Biochemist: The target is the DUF1018 domain-containing protein from Ornithobacterium rhinotracheale.

Target sequence: MKTIEKIQQIVANKGVSAVDLALNVSAMSDGRTTLLEELNEKELTLLLKCYAPKANLNDYVTHLEIEDEKKRLRSIVLKIATKIGVHNPESWAPFNNFMLKSSILHKPLKDYDLEELKELVKQFKSMERKEDAYRKVAGSKPWFRKLGGKPSEN

Starting minibinder: SEEIEALRRQLRRLRRQARRLAREIRRQGGGRASRELRRQYEEVMAEIEDVAEELLELEREERAAQ

The two are predicted to dock like this:
């Protein structure tokens, strides 16, 4: 089924108003047209993606808020990662490797969506609490430690 | 046509205004933003819809005449 026909079916099924569709078409064409039939295949593909459950021009403020919150959460992750030694500001390789091997979803930071970032922050805050407790205990504990019982790092 | 281009420029201006208001609302804590800022944003969005409707109608007429 052609891309334009998929969009027409979604528009009909969801009851998208002619004005809302025109706004989306205008956005995908950078203001060139409001007519769906005037979009090229690249623009039609982008428009089809906009009708995924989370994408809509009427949600423009919501998209801006989501992007800002994602930036804030990424900043928190990086701040904690630097504090606990997972991230080195001179080289991203250790942090990127940690994200691929040990982060909860095993993927780069940039690929985490908003809800995934909230869970990732929980992981890093847990690691921060464990690191803070270890530093306090190491500074005040007797001279011996049970090396075989070293705290979990995961 | 000149009329269509004027509406395209107006839509572009209104979208910029909406983005500026959205950023200000977010900076003031989203749902805690002043009622005046939220009211202005809603007015701009209503204007955007009105302009888009007229632009759609004119572009359909222009295409049908071709």
């Amino acid at each position: 089924m052609k891309t334009i026909e998929k969009i027409q079916q979604i528009v009909a099924n969801k009851g998208v108003s002619a004005v809302d569709l025109a706004l989306n078409v205008s956005a995908m064409s950078d203001g060139r047209t409001t007519l769906l039939e005037e979009l090229n295949e690249k623009e039609l593909t982008l428009l089809l993606k906009c009708y995924a459950p989370k994408a809509n021009l009427n949600d423009y403020v919501t998209h801006l808020e989501i992007e800002d919150e994602k930036k804030r959460l990424r900043s928190i992750v990086l701040k904690i990662a630097t504090k606990i030694g997972v991230h080195n500001p001179e080289s991203w390789a250790p942090f990127n490797n940690f994200m691929l091997k040990s982060s909860i979803l095993h993927k780069p930071l940039k690929d985490y969506d908003l809800e995934e970032l909230k869970e990732l922050v929980k992981q890093f805050k847990s690691m921060e609490r464990k690191e803070d407790a270890y530093r306090k205990v190491a500074g005040s504990k007797p001279w011996f430690r049970k090396l075989g019982g070293k705290p979990s790092e995961n | 046509s000149e009329e269509i281009e004027a509406l395209r420029r107006q839509l572009r201006r209104l979208r910029r205004q909406a983005r500026r208001l959205a950023r200000e609302i977010r900076r003031q804590g989203g749902g805690r933003a002043s009622r005046e800022l939220r009211r202005q944003y809603e007015e701009v969005m209503a204007e955007i819809e009105d302009v888009a409707e007229e632009l759609l109608e004119l572009e359909r007429e222009e295409r049908a005449a071709q």

Structural biologist: All structures and binding outcomes here are computed predictions, with no experiment behind them.

Biochemist: How would R12→K, A22→M and I48→A change the binder's engagement with the target?

Structural biologist: They strengthen predicted engagement, so this variant becomes the parent for further replacements. K12 now grazes target D30, but M22 lacks alanine's contact with target V61, and A48 only brushes target L23, where isoleucine packed. These contacts don't explain the gain.

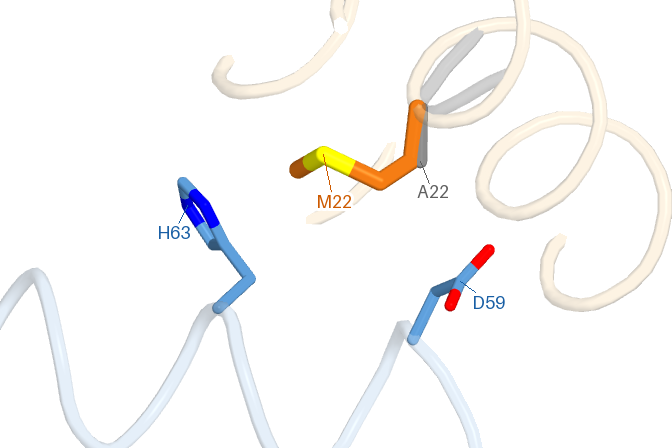
A22→M near target D59 and H63, with the old side chain gray, the new one orange and target residues blue. Only one of the repeated predictions is pictured each time, with dashes for its possible hydrogen bonds; some don't hold up in repeat predictions, and the text doesn't count them.

Biochemist: Is the variant with R15→Q, M45→L and A52→V a stronger or weaker binder than the parent?

Structural biologist: Much weaker, as modelled. R15 rested against target A27; Q15 hydrogen-bonds to target S26 and the backbone of L23 and A27. V52 reaches target V19 as well as L23, and position 45 stays out of contact. However, the binder shifts, loosening its hold on target T33 and T34, which may outweigh the new bonds.

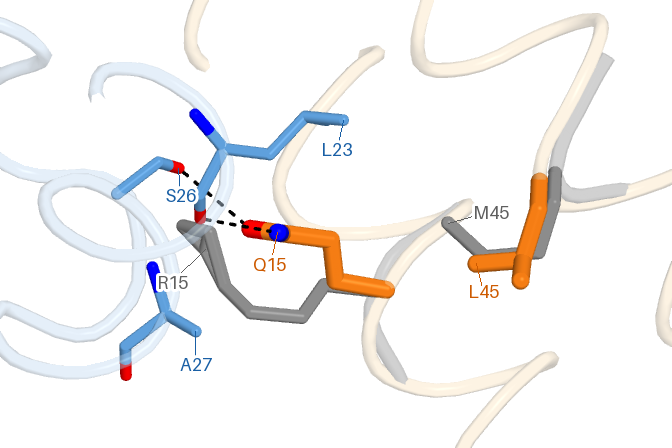
R15→Q and M45→L, with target L23, S26 and A27.

Biochemist: Where does the variant with R35→M, L55→E and E59→Y land relative to the parent?

Structural biologist: Far below it, with no reliable binding mode predicted. Binder R35 had no lasting contact, but L55 leaned on target T34, and E59 hydrogen-bonded to that threonine's side chain and backbone. Adding charge at 55 and a bulky ring at 59 plausibly spoils this fit.

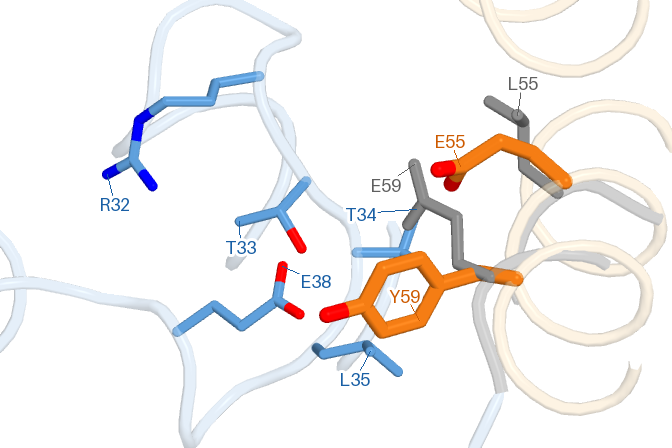
E59→Y and L55→E beside target T33, T34 and L35.

Biochemist: How would R15→K alone change engagement?

Structural biologist: It sharply weakens predicted engagement, leaving the binder's placement uncertain. Lysine keeps the positive charge, so arginine's fit against target A27 probably depends on its flat tip or hydrogen-bonding geometry.

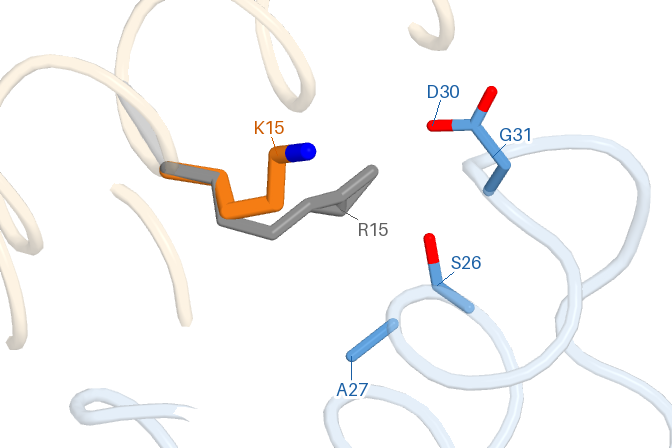
R15→K near target S26, A27 and D30.

Biochemist: Is the L11→I variant stronger or weaker?

Structural biologist: Far weaker in the prediction, which finds no convincing complex. Binder L11 only skims target L23 and S26, too little to explain such a loss. Isoleucine branches next to the backbone and may fit this helical position poorly.

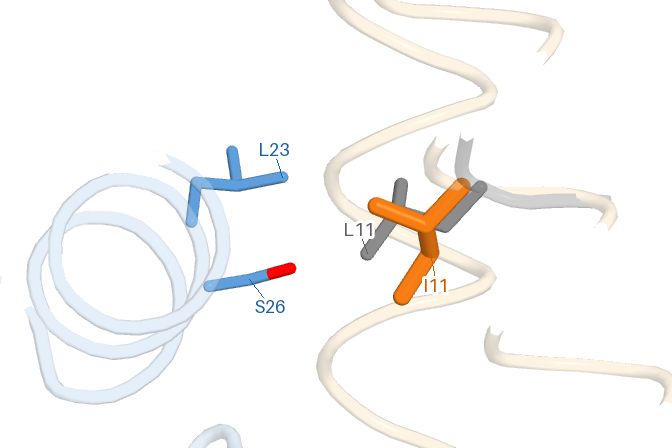
L11→I beside target L23 and S26.

Biochemist: Where do K12→Y, E42→R and R60→F put the design?

Structural biologist: Far below the parent, without a dependable predicted arrangement. K12 and R60 only grazed target D30 and L35 respectively, and E42 had no steady partner, so the contacts identify no culprit.

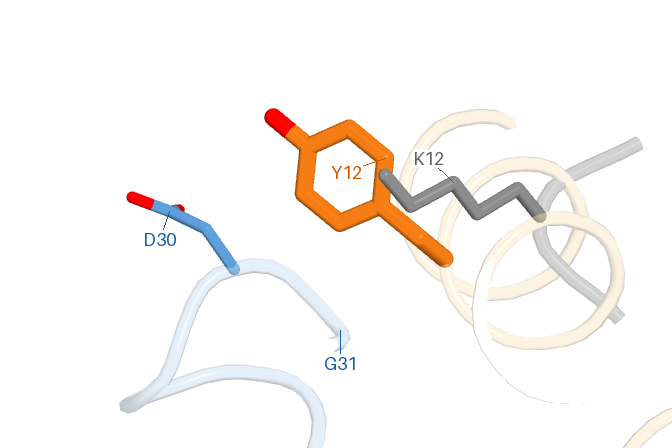
K12→Y near target D30 and G31.

Biochemist: What would A52→W do to engagement?

Structural biologist: It greatly weakens modelled engagement. Alanine sat against target L23, whereas tryptophan meets target N56, L57 and Y60 with the binder docked differently. The original site apparently lacks room for so large a ring.

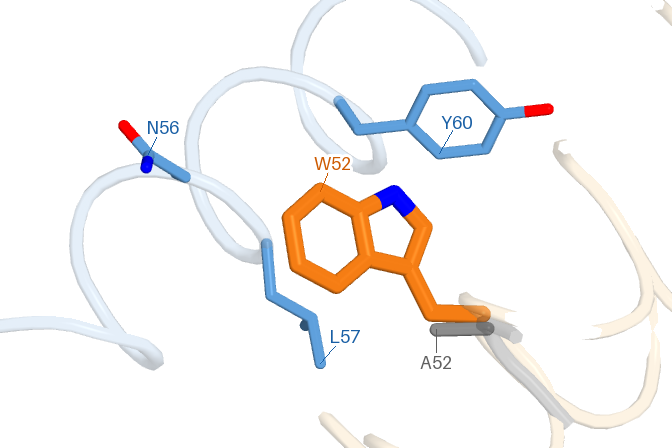
A52→W with target N56, L57 and Y60.

Biochemist: Does R60→M make a stronger or weaker binder?

Structural biologist: Neither; it is predicted to be about on par, and the parent stays. The binder shifts, but methionine brushes target L35 just as arginine did, suggesting that this peripheral charge matters little.

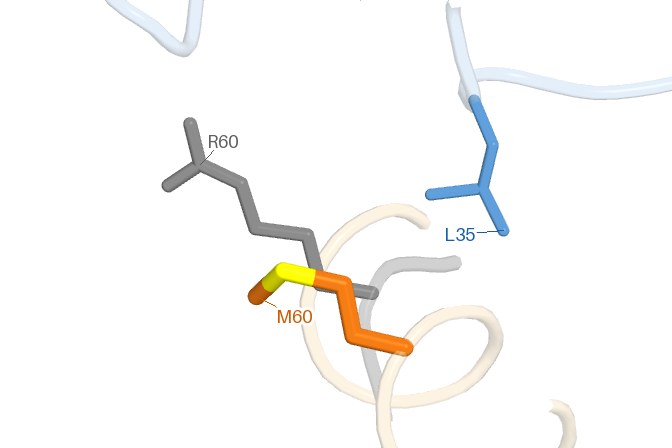
R60→M beside target L35.

Biochemist: Where does the variant with R19→A, L55→M and R63→F land?

Structural biologist: Far below the parent in predicted binding. A19 gains contact with target L64, M55 extends from target T34 to T33 as well, and F63 touches target E38 besides L35. Binder E59 gains a hydrogen bond to target T33 but loses packing against T34. With contacts mostly added, the drop has no clear explanation.

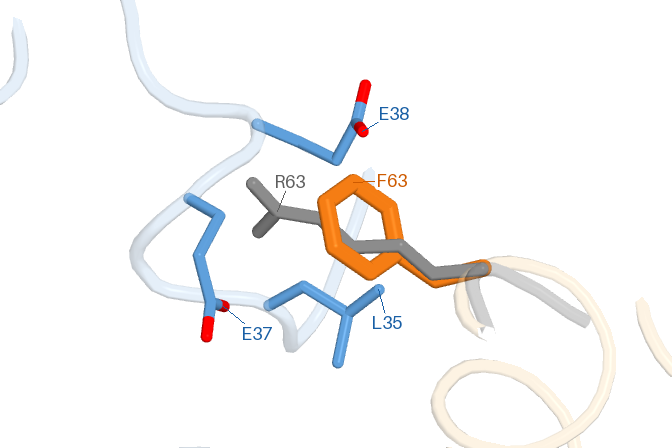
R63→F near target L35, E37 and E38.

Biochemist: How would A18→R, E49→K and R63→K affect engagement?

Structural biologist: They strengthen predicted engagement, and all are carried forward. Binder E49 sat near the like charge of target D20; K49 forms a salt bridge there instead. K63 stays against target L35 and adds a salt bridge to E38, while R18 newly grazes target N58. Better charge pairing is the likely reason, though no replacement is isolated.

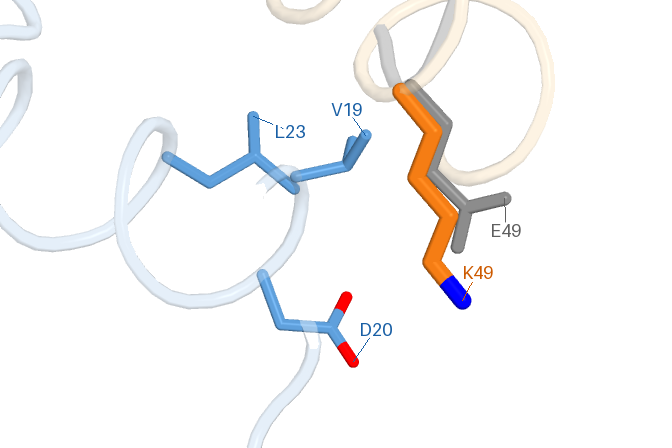
E49→K beside target V19, D20 and L23.

Biochemist: Is the variant with R15→Y, I25→L and K63→H stronger or weaker than this new parent?

Structural biologist: Much weaker, by prediction. Y15 lies against target S26 and A27, trading arginine's hydrogen bond to S26 for bonds to the target backbone at L23 and A27. H63 still touches target L35 but loses the E38 salt bridge, as expected of a mostly neutral side chain. Position 25 remains out of contact. Either lost interaction could contribute.

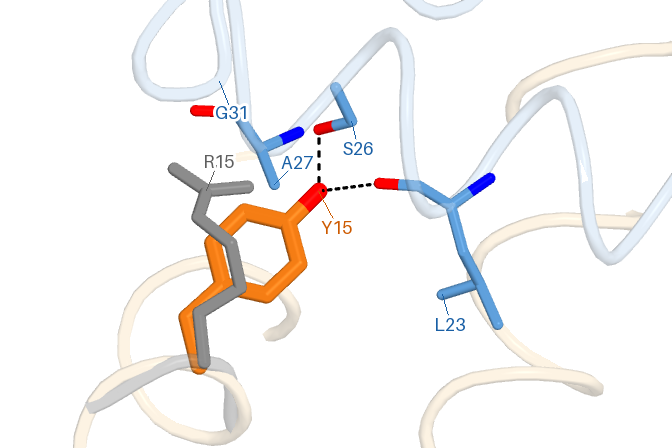
R15→Y with target L23, S26 and A27.

Biochemist: Where do L11→F, M22→Y and R38→P leave the design?

Structural biologist: Far below the parent, with no trustworthy docking predicted. L11 lightly touched target L23 and S26, and M22 skimmed target N58, so rings there might crowd the interface. Binder R38 had no stable contact, but proline could disrupt the second helix.

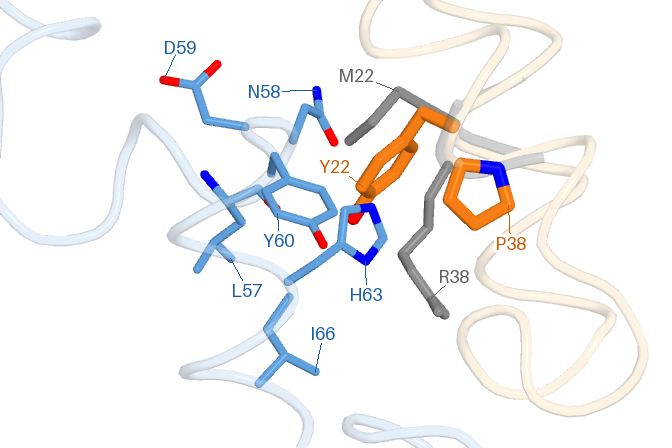
M22→Y and R38→P, with target N58, D59, Y60 and H63.

Biochemist: How would V44→T change engagement?

Structural biologist: It leaves computed engagement about the same and isn't kept. Neither side chain holds a contact with the target, and their similar shapes probably make the swap tolerable.

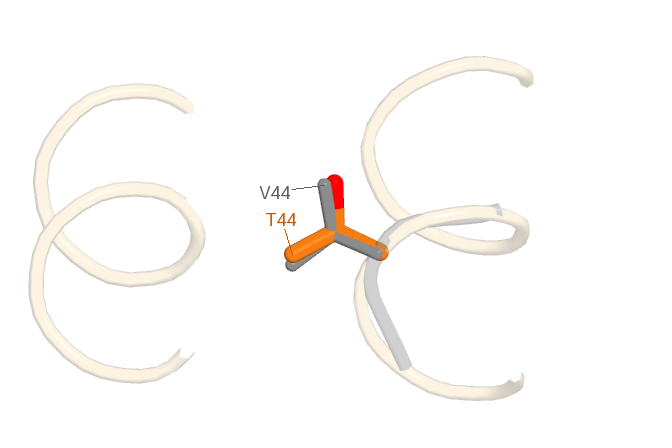
V44→T, with no target residue close enough to show.

Biochemist: Do L11→F, R15→M and E59→I give a stronger or weaker binder?

Structural biologist: A far weaker one is predicted, with no clear placement. Phenylalanine adds bulk near target L23 and S26. Methionine cannot reproduce R15's hydrogen bond to target S26, nor isoleucine E59's bonds to target T34. Any of these could be responsible.

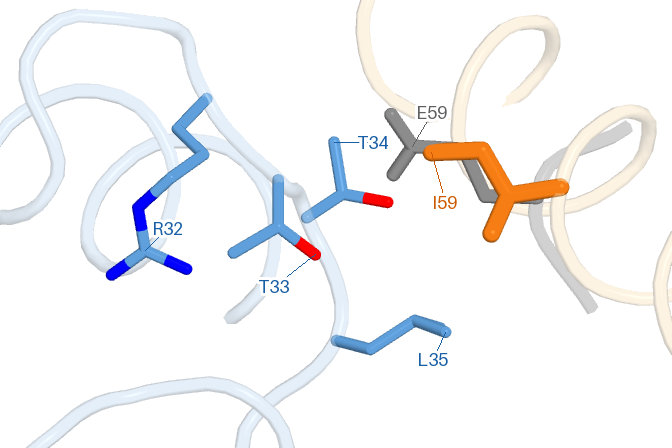
E59→I beside target T33, T34 and L35.

Biochemist: Where does the variant with L11→F, A48→E and E59→D land?

Structural biologist: Far below the parent; the prediction settles on no credible complex. Besides the ring at 11, it puts a charge where A48 brushed the target's hydrophobic L23. Aspartate keeps E59's charge but may be too short to reach target T34. The effects can't be separated.

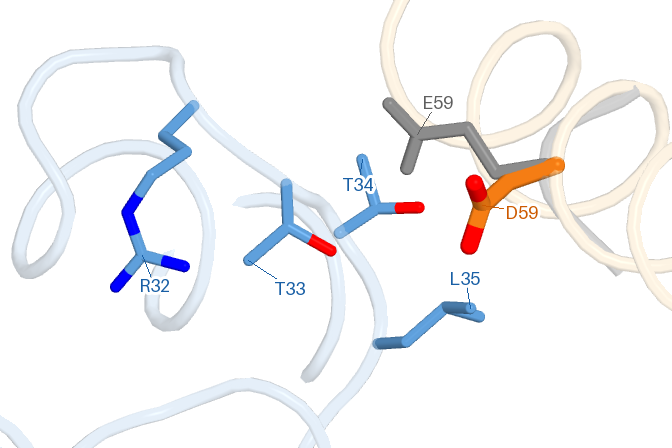
E59→D near target T33, T34 and L35.

Biochemist: How would R15→H alter engagement?

Structural biologist: It strengthens predicted engagement and gives the new parent. Histidine keeps arginine's hydrogen bond to target S26 and contact with A27, adding packing against S26 and a bond to the A27 backbone. Binder L11 also settles against target S26, although E59 loses packing with target T34. Glutamine and tyrosine made similar contacts in losing combinations, so the compact ring's particular fit may be what helps.

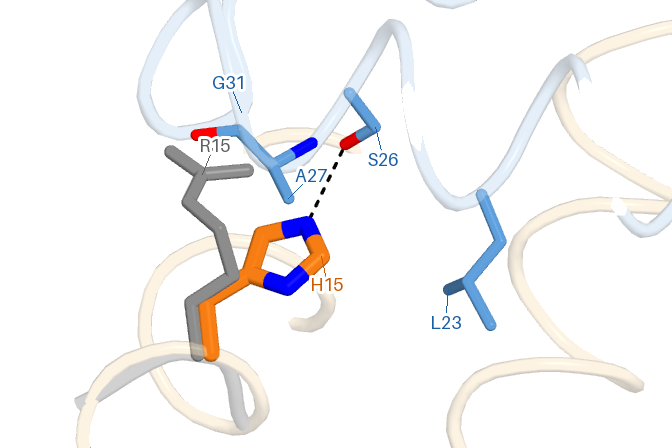
R15→H with target L23, S26 and A27.

Biochemist: Is the variant with R8→V, A52→T and E59→P stronger or weaker?

Structural biologist: Much weaker in the model. V8 loses arginine's hydrogen bond to the target's R32 backbone, and P59 gives up glutamate's hold on target T33 through L35, perhaps also distorting its own helix. The binder shifts, with position 52 moving from target L23 to A22. Losing these loop anchors plausibly contributes.

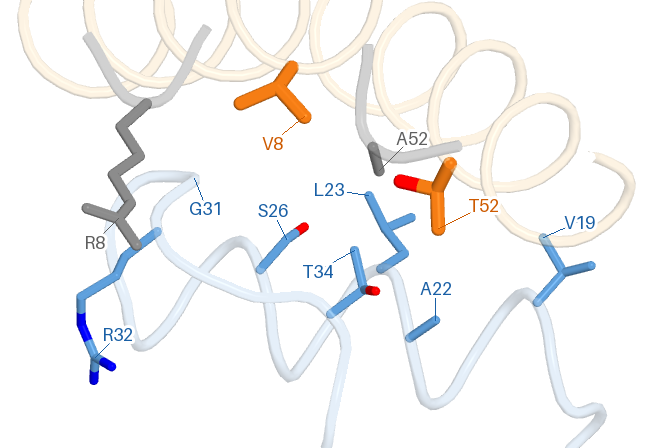
A52→T and R8→V, with target A22, L23 and R32.

Biochemist: Where do H15→Y, R26→Q and K63→N place the design?

Structural biologist: Far below the parent, with the predicted placement unresolved. The neutral amides cannot keep R26's salt bridge to target E65 or K63's to target E38, and tyrosine may fit target S26 and A27 less well than histidine. Their separate costs are unknown.

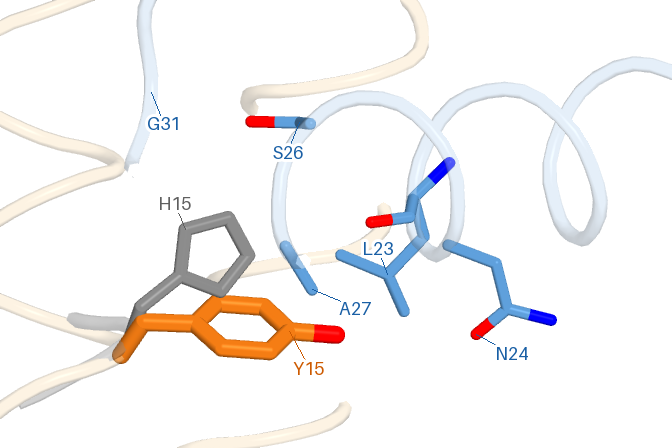
H15→Y near target L23, S26 and A27.

Biochemist: Which design is best overall?

Structural biologist: The one carrying R12→K, R15→H, A18→R, A22→M, I48→A, E49→K and R63→K. Its predicted binding is far better than the starting design's, and its interface is modelled with confidence.

Its sequence: SEEIEALRRQLKRLHRQRRRLMREIRRQGGGRASRELRRQYEEVMAEAKDVAEELLELEREEKAAQ

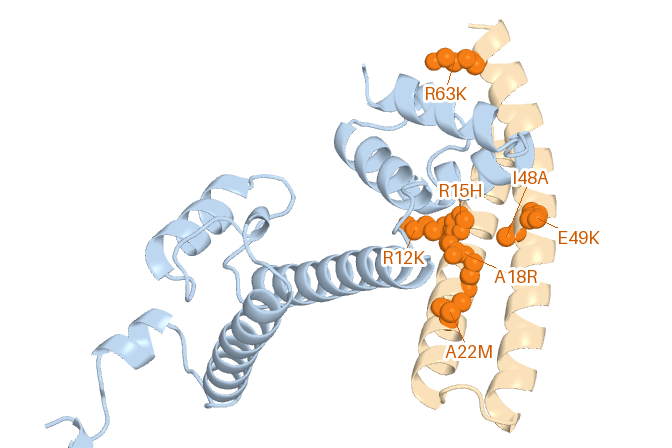
The final complex, with the target pale blue, the binder pale orange and side chains that differ from the start as orange spheres.

Biochemist: So what does this target want from a binder?

Structural biologist: The predictions favor a pair of helices that hold the target's loop from R32 to L35. On the binder, that means arginine at 8 to bond with the loop's backbone, glutamate at 59 to bond with target T34, and leucines at 55 and 56 to pack against it. Every replacement of E59 fares badly, though always alongside other changes.

Against the target helix bearing L23, S26 and A27, they favor leucine at binder position 11, a compact hydrogen-bonding histidine at 15 and a small alanine at 52. Around these, positive side chains suit the target's acids: binder K49 pairs with target D20, K63 with E38, R26 with E65, and R19 with D30 and D68.

The clearest things to avoid, each shown by a single replacement, are isoleucine at 11, lysine at 15 and tryptophan at 52. Combined replacements also argue, less directly, against prolines within the helices and against giving up the salt bridges. Extra contacts alone are no guarantee of better predicted binding.